# Designing a minibinder against a thiol peroxidase

An arginine projects from a strand of this Carnobacteriaceae thiol peroxidase, on a surface otherwise rich in aspartate and glutamate. A helical minibinder of 63 residues is modelled against that surface.

Target sequence: MEVKMKGEPHQTSGNIPEKGHQAPDFEAITLNDRVVHIEDYEGEVVLISVFPDIGTSTCSRQTEEFNNWASKLDDVRILSISTNTKDEQQQWCVGKEIKMDMLRDANRSFGKAYGVFIEDMDKLARSVFVVDRKGQIVYREIVEEMSGEPNYENAVAAARQALANI

Starting binder: QSRELERLLRSYKRLLRRYARAKDPEEKLRLYEQHEIVVKEIKEEIERLRRKGIGSGAADLFQ

Structure prediction before any mutation:
Amino acid sequence: MEVKMKGEPHQTSGNIPEKGHQAPDFEAITLNDRVVHIEDYEGEVVLISVFPDIGTSTCSRQTEEFNNWASKLDDVRILSISTNTKDEQQQWCVGKEIKMDMLRDANRSFGKAYGVFIEDMDKLARSVFVVDRKGQIVYREIVEEMSGEPNYENAVAAARQALANI
Amino acid sequence: QSRELERLLRSYKRLLRRYARAKDPEEKLRLYEQHEIVVKEIKEEIERLRRKGIGSGAADLFQ
């Protein structure tokens, strides 16, 4: 899929999972250096916030916005995922009350499985996914111009709907 | 009921299964290290739930 960074075209690799399909597995690493997979979230509604680099203002705003929503959505698990290093994630977390899981796509497993890995940048395309309690994709958004923000209201609405659909 | 504890227990079970099947000594070591991390996290979550319950009860007693 083509995405743009300030109008410059880049290509994602792999296939973006379709709404109504099972969420692909991935391997990611927590700030405690623990490896997690999608099945670790079985039975939960999961909102996955994906971005290229937490050190940029747009990615920082996206991460702050979903961190604030994590405080308001007690029954939604919010994941923040990028190719950032542990040190970069920890630096972002300084002085903040973190309510979401900060995950590293260290082996690019998530980016490849979700079709959002940009090989020439070694980064993930800005995107949001929502996975319901059955492990199905119920929302997907790929931000075509990566300097722009995702639709936070639509993502949160999808998560609320997934909570209601016991 | 703690969803975090349930998630941690699923991670623990996966690690035990993978450790039992692994033949490569370096893979076994990585899985053991992951096991140590998840066990620590489970213990911390159990303690957090205990403090949360105790704190709630203590607050009620001092009304």

No experimental measurements are used here: all structures and binding effects are computational predictions.

The binder's first two helices face the site, and the arginine is target Arg34. Each design substitutes binder residues in the parent, the best design so far, and is compared with it.

## R7G+R14P

Problem: In helix 1, binder Arg7 lies near the like charges of target Arg34 and Arg77. Binder Arg14 rests against target Glu39 and forms a salt bridge with Asp40. What follows from glycine and proline here?

Solution: The pair is predicted to impair binding, and the model cannot place the binder reliably. Both residues tend to destabilize helices, and proline cannot keep the salt bridge, but their effects are not separated.

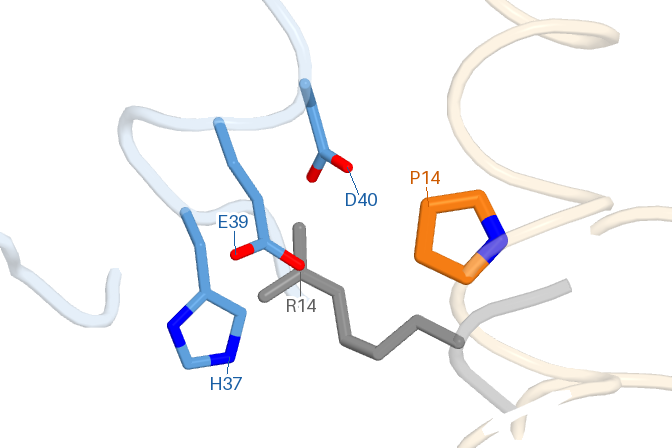
R14P near target His37, Glu39 and Asp40, with the old side chain gray, the new one orange and target residues blue. Dashes in these pictures mark polar contacts in a single prediction; only those that persist from model to model count as bonds in the text.

## I54E+L61A

Problem: Binder Ile54, in a loop, and Leu61, in helix 3, make no lasting target contact. What do glutamate and alanine do?

Solution: Predicted binding is essentially unchanged. The replacements also stay off the target, and the parent is kept.

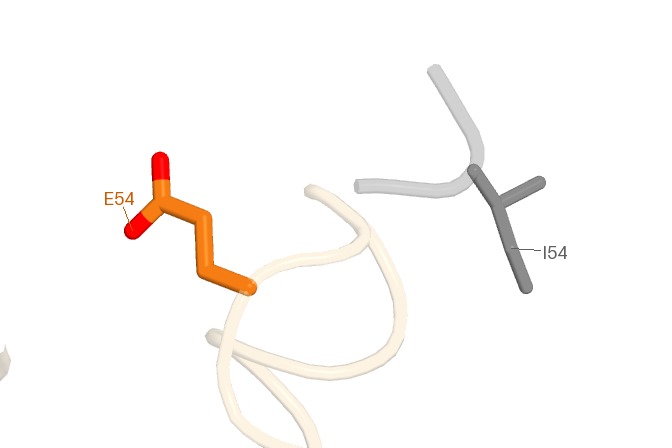
I54E, with the old binder overlaid on the new pose and no target residue close enough to draw.

## Q34K

Problem: Binder Gln34, in helix 2, lies against target Arg34 and Val35 and hydrogen-bonds to the backbone of Asp33 and Val35. How does lysine compare?

Solution: It comes out behind in the prediction, with an uncertain pose. An amide both donates and accepts hydrogen bonds, whereas lysine only donates and probably brings positive charge too near target Arg34.

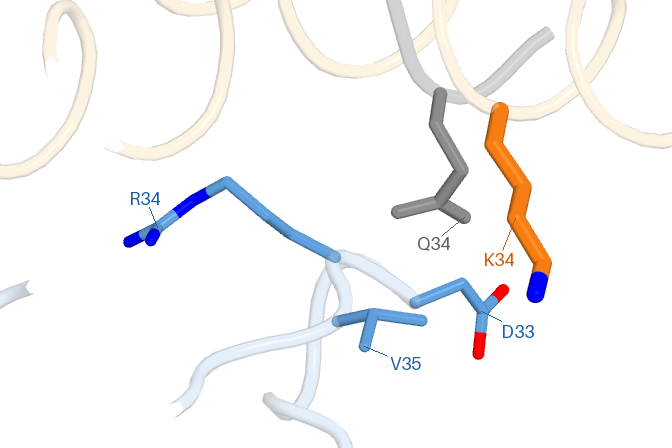
Q34K beside target Asp33, Arg34 and Val35.

## R10I

Problem: Binder Arg10, in helix 1, only grazes target Glu42 and Glu44. What happens with isoleucine?

Solution: The prediction stays about level, and the parent stands. Ile10 finds no consistent contact, suggesting that the arginine contributes little in this pose.

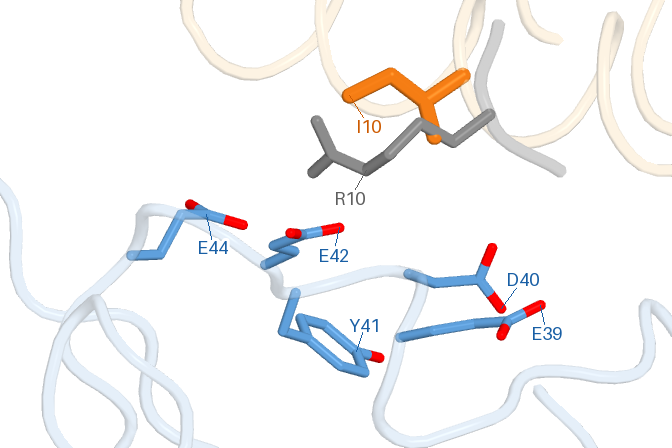
R10I near target Asp40, Glu42 and Glu44.

## E41K

Problem: Binder Glu41, in helix 2, hydrogen-bonds to target Asn32 and forms a salt bridge with Arg34. What does reversing its charge do?

Solution: The design is predicted to bind more weakly, and no dependable pose emerges. Attraction to target Arg34 likely turns into repulsion.

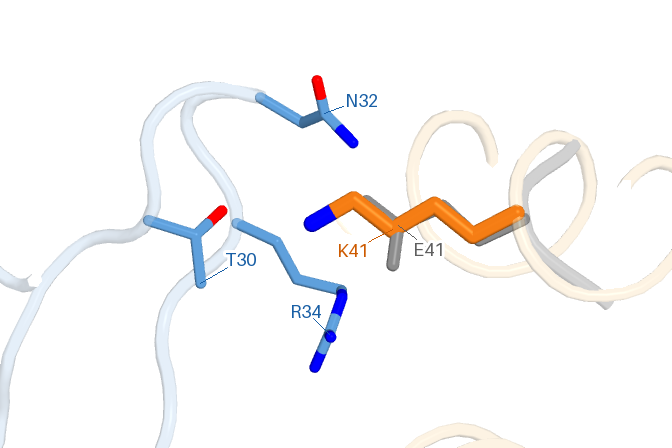
E41K overlaid on the parent's pose, near target Asn32 and Arg34.

## E6R+I37R

Problem: Binder Glu6, in helix 1, has no regular target partner, while Ile37, in helix 2, nestles against target Asp33 and Arg34. What if both become arginine?

Solution: The combination is computed to be unfavorable, and its placement is doubtful. Arg37 may be repelled by target Arg34, although Arg6 could also contribute.

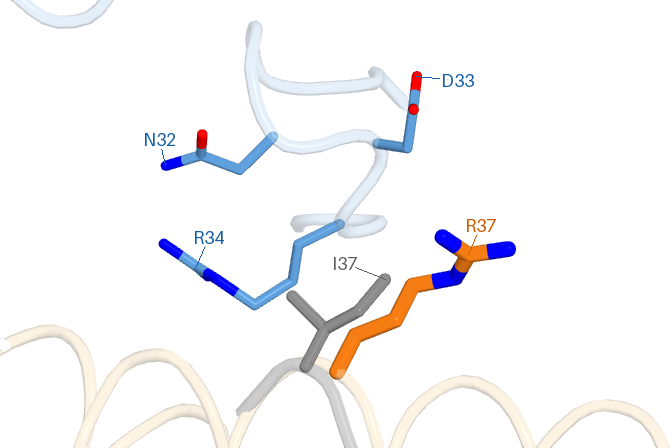
I37R beside target Asn32, Asp33 and Arg34.

## R14M+R17Q

Problem: Binder Arg14 touches target Glu39 and pairs with Asp40, while Arg17, a helical turn away, has no stable contact. How do methionine and glutamine fare?

Solution: The design comes out roughly even in the prediction and is not carried forward. Met14 still touches target Glu39, and Gln17 stays free. A long, flexible, neutral side chain apparently can do without the salt bridge here.

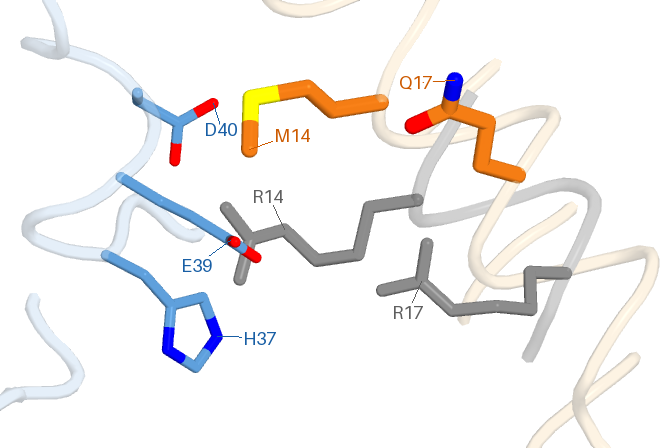
R14M+R17Q near target His37, Glu39 and Asp40.

## R14D

Problem: What if binder Arg14, the neighbor of target Glu39 and Asp40, becomes aspartate?

Solution: This substitution is predicted to impair binding, leaving the pose unresolved. Unlike methionine, aspartate is short and negative, so the target's carboxylates probably repel it.

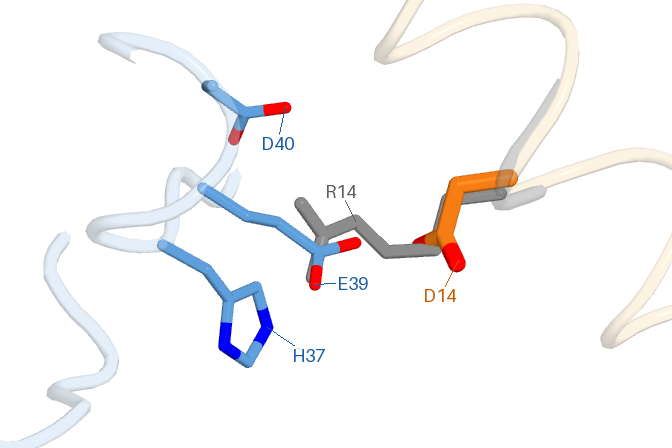
R14D overlaid on the parent's pose, near target His37, Glu39 and Asp40.

## I37E

Problem: Binder Ile37 lies against target Asp33 and Arg34. What does glutamate do between these opposite charges?

Solution: Weaker binding is predicted, with no trustworthy pose. Both charges have now appeared here in designs that fall behind, suggesting that nonpolar contact suits this position.

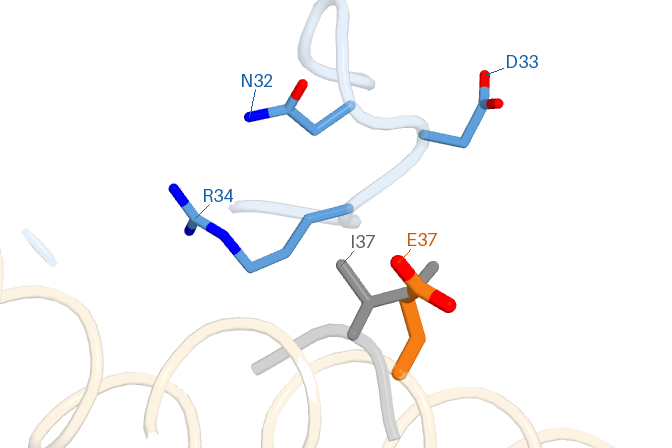
I37E beside target Asn32, Asp33 and Arg34.

## R7H

Problem: Binder Arg7 sits close to target Arg34 and Arg77. How does histidine compare?

Solution: It is predicted to bind far more tightly, and this design becomes the parent. His7 hydrogen-bonds to target Arg34 and the Asp40 backbone, and fits against Asp40, Tyr41 and Arg77. A compact, mostly neutral side chain likely relieves repulsion while supplying polar contacts.

Elsewhere, binder Arg3 gains a salt bridge with target Glu44, binder Leu8 meets target Arg34, and binder Arg10 meets target Asp40. Binder Glu41 loses its hydrogen bond to target Asn32.

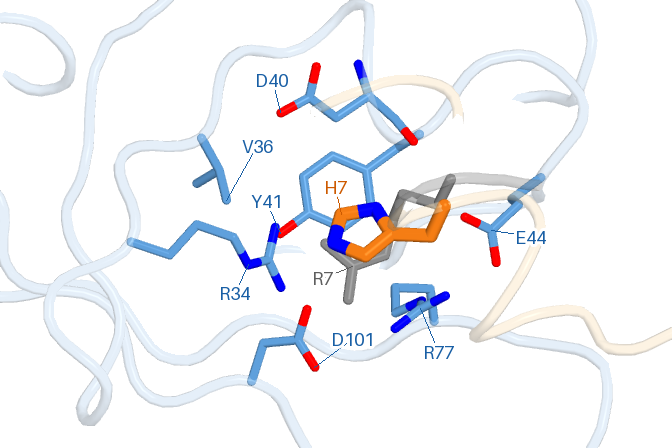
R7H among target Arg34, Asp40, Tyr41 and Arg77.

## R17N+E41Q

Problem: In this parent, binder Arg17 forms a salt bridge with target Glu39, and binder Glu41 forms one with target Arg34. What happens when both become amides?

Solution: The pair comes out behind in the prediction. Asn17 loses contact, while Gln41 hydrogen-bonds to target Arg34 and the Asn32 backbone. Binder Arg18 picks up target Glu39, and binder Ser11 bonds to target Arg34. These gains apparently do not repay the original charge pairs, whose separate costs are unknown.

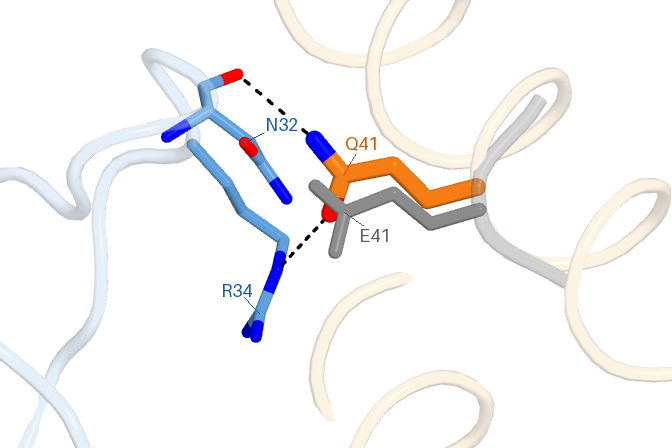
E41Q beside target Asn32 and Arg34.

## H7T

Problem: Binder His7 bonds to target Arg34 and the Asp40 backbone, alongside Tyr41 and Arg77. What does threonine do there?

Solution: Computed binding hardly moves, so histidine stays. Thr7 touches target Asp40 and Tyr41 and hydrogen-bonds to Glu44 and Arg77. The position seems to need compact, neutral polarity more than a ring.

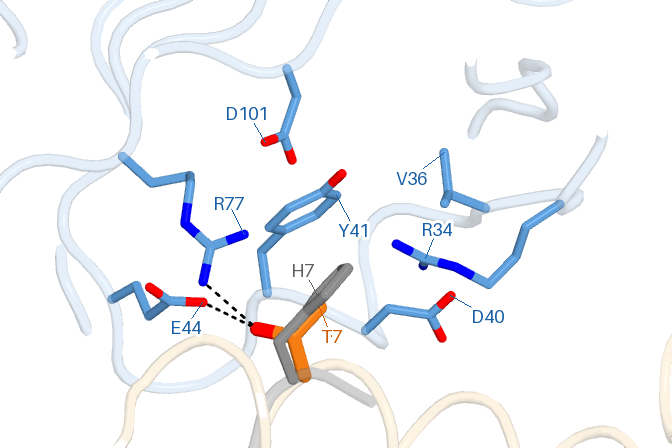
H7T among target Asp40, Tyr41, Glu44 and Arg77.

## G55F

Problem: Binder Gly55 lies in a loop without lasting target contact. What is the effect of phenylalanine?

Solution: The prediction shows no appreciable change. The ring finds no target partner, and the parent remains.

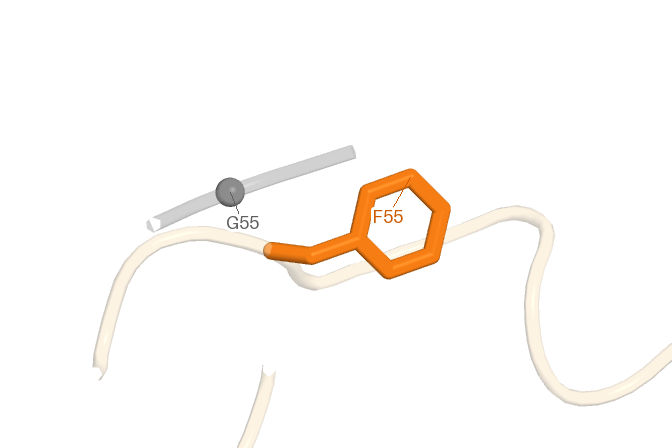
G55F, with no target residue close enough to draw.

## L16M

Problem: Binder Leu16 belongs to helix 1 but does not engage the target. How does methionine fare?

Solution: It is computed to be about neutral and is not kept. Met16 likewise stays outside the interface.

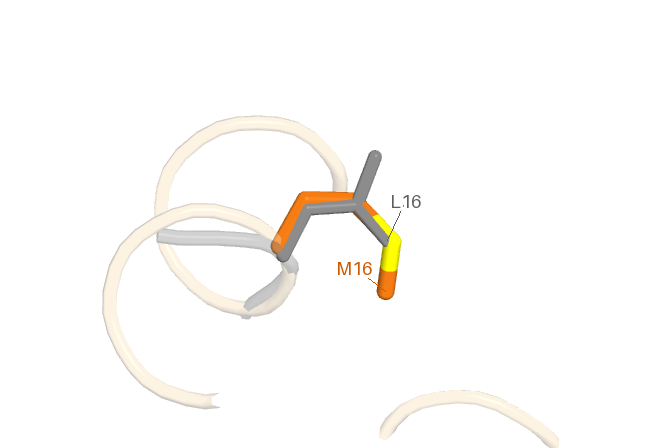
L16M, with no target residue within drawing range.

## V38Q

Problem: Binder Val38, in helix 2, presses against target Arg34. What changes with glutamine?

Solution: The substitution is computed to be unfavorable. Gln38 still touches target Arg34, but binder Arg14 trades its contacts with target Val35 and His37 for the Glu39 backbone, and binder Arg17 loses its salt bridge. The longer, polar side chain may shift how the helices sit.

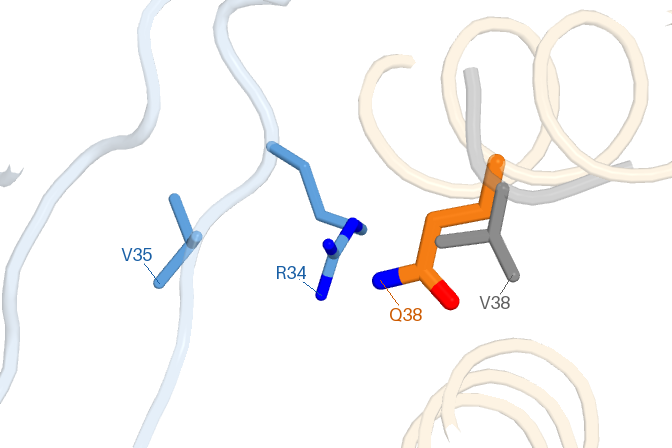
V38Q beside target Arg34 and Val35.

## R14Y

Problem: Binder Arg14 now bonds to the target Val35 backbone, lies along His37 and Glu39, and pairs with Asp40. How does tyrosine compare?

Solution: The design is predicted to bind more weakly. Tyr14 touches target Glu39 and hydrogen-bonds to Glu42. Binder Arg10 and Ser11 gain polar contacts, but His7 loses its hydrogen bond to target Arg34, and Leu8 its contact there. Since methionine was tolerated in the earlier parent, the rigid ring may matter more than the missing charge.

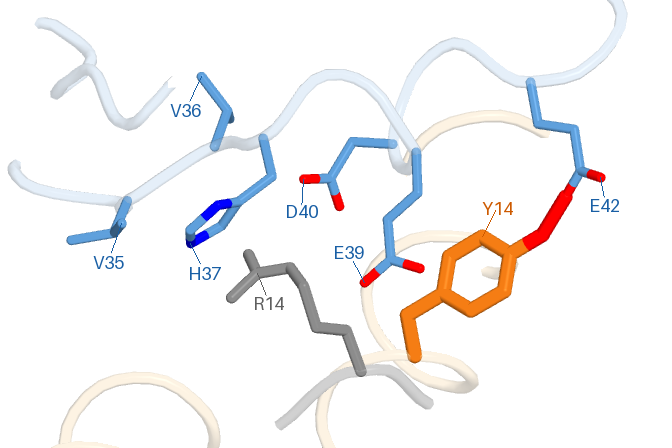
R14Y near target Val35, His37, Glu39, Asp40 and Glu42.

## S11A+R18N

Problem: In helix 1, binder Ser11 hydrogen-bonds to target Asp40, and binder Arg18 brushes target His37. What follows from alanine and asparagine?

Solution: Together they are predicted to improve binding, and this design becomes the parent. Ala11 only skims target Arg34 and Asp40, while Asn18 has no regular contact, so contacts do not explain the gain. Alanine's preference for helices may help, but neither substitution is tested alone.

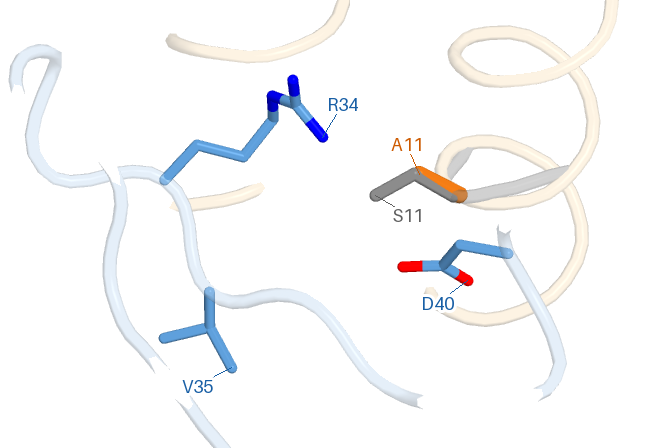
S11A near target Arg34, Val35 and Asp40.

## E4F+L8Q

Problem: In helix 1, binder Glu4 forms a salt bridge with target Arg77, and binder Leu8 leans on target Arg34. How do phenylalanine and glutamine fare?

Solution: The design comes out far behind in the prediction. Phe4 touches target Arg77 without pairing with its charge, Gln8 scarcely reaches target Arg34, and binder Ile37 loses target Asp33. The lost salt bridge, the looser packing, or both may be responsible.

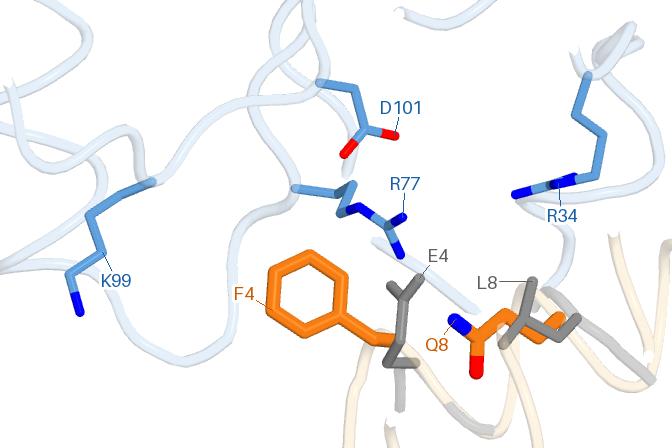
E4F+L8Q near target Arg34, Arg77 and Asp101.

## Q34K+E41F

Problem: Binder Gln34 bonds to the backbone of target Asp33 and Val35, and binder Glu41 pairs with target Arg34. What happens with lysine and phenylalanine?

Solution: Much weaker binding is predicted, and the pose is uncertain. Q34K was unfavorable alone in the earlier parent, and removing the Glu41 charge plausibly adds to the loss.

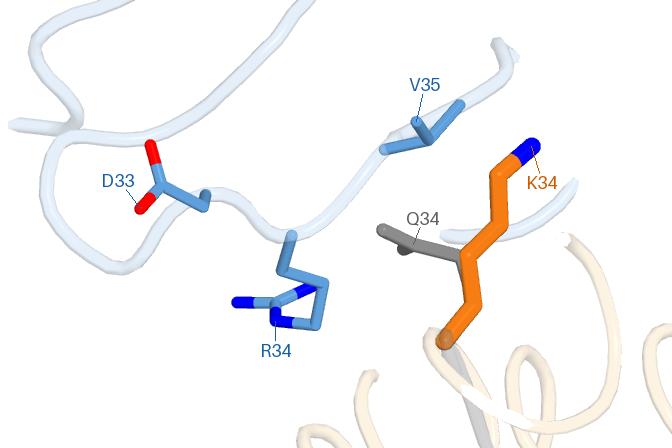
Q34K overlaid on the parent's pose, beside target Asp33, Arg34 and Val35.

## What this target asks of a binder

The best design carries R7H+S11A+R18N. It is predicted to bind far more tightly than the start, with a confidently modelled interface.

Final binder: QSRELEHLLRAYKRLLRNYARAKDPEEKLRLYEQHEIVVKEIKEEIERLRRKGIGSGAADLFQ

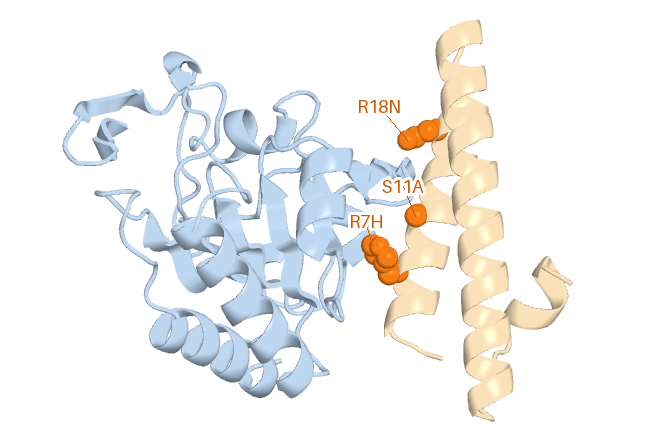
The final complex, with the target pale blue, the binder pale orange and side chains that differ from the start as orange spheres.

The predictions favor surrounding target Arg34 with nonpolar binder residues, Leu8, Ile37 and Val38, and pairing its charge with Glu41. Binder Gln34 supplies an amide for the neighboring target backbone. At binder position 7, they favor a compact, neutral, polar side chain, histidine or threonine, over arginine.

Along helix 1, the favored design matches charges: binder Glu4 meets target Arg77, while binder Arg14 and Arg17 meet target Asp40 and Glu39. The evidence for positions 4, 8 and 17, and for Ala11 with Asn18, comes only from paired substitutions.

The predictions argue against positive charge near target Arg34, glutamate at binder position 37, glutamine at 38, aspartate or tyrosine at 14, and probably helix breakers in helix 1. The substitutions tried away from the interface, at binder positions 16, 54, 55 and 61, make little computed difference.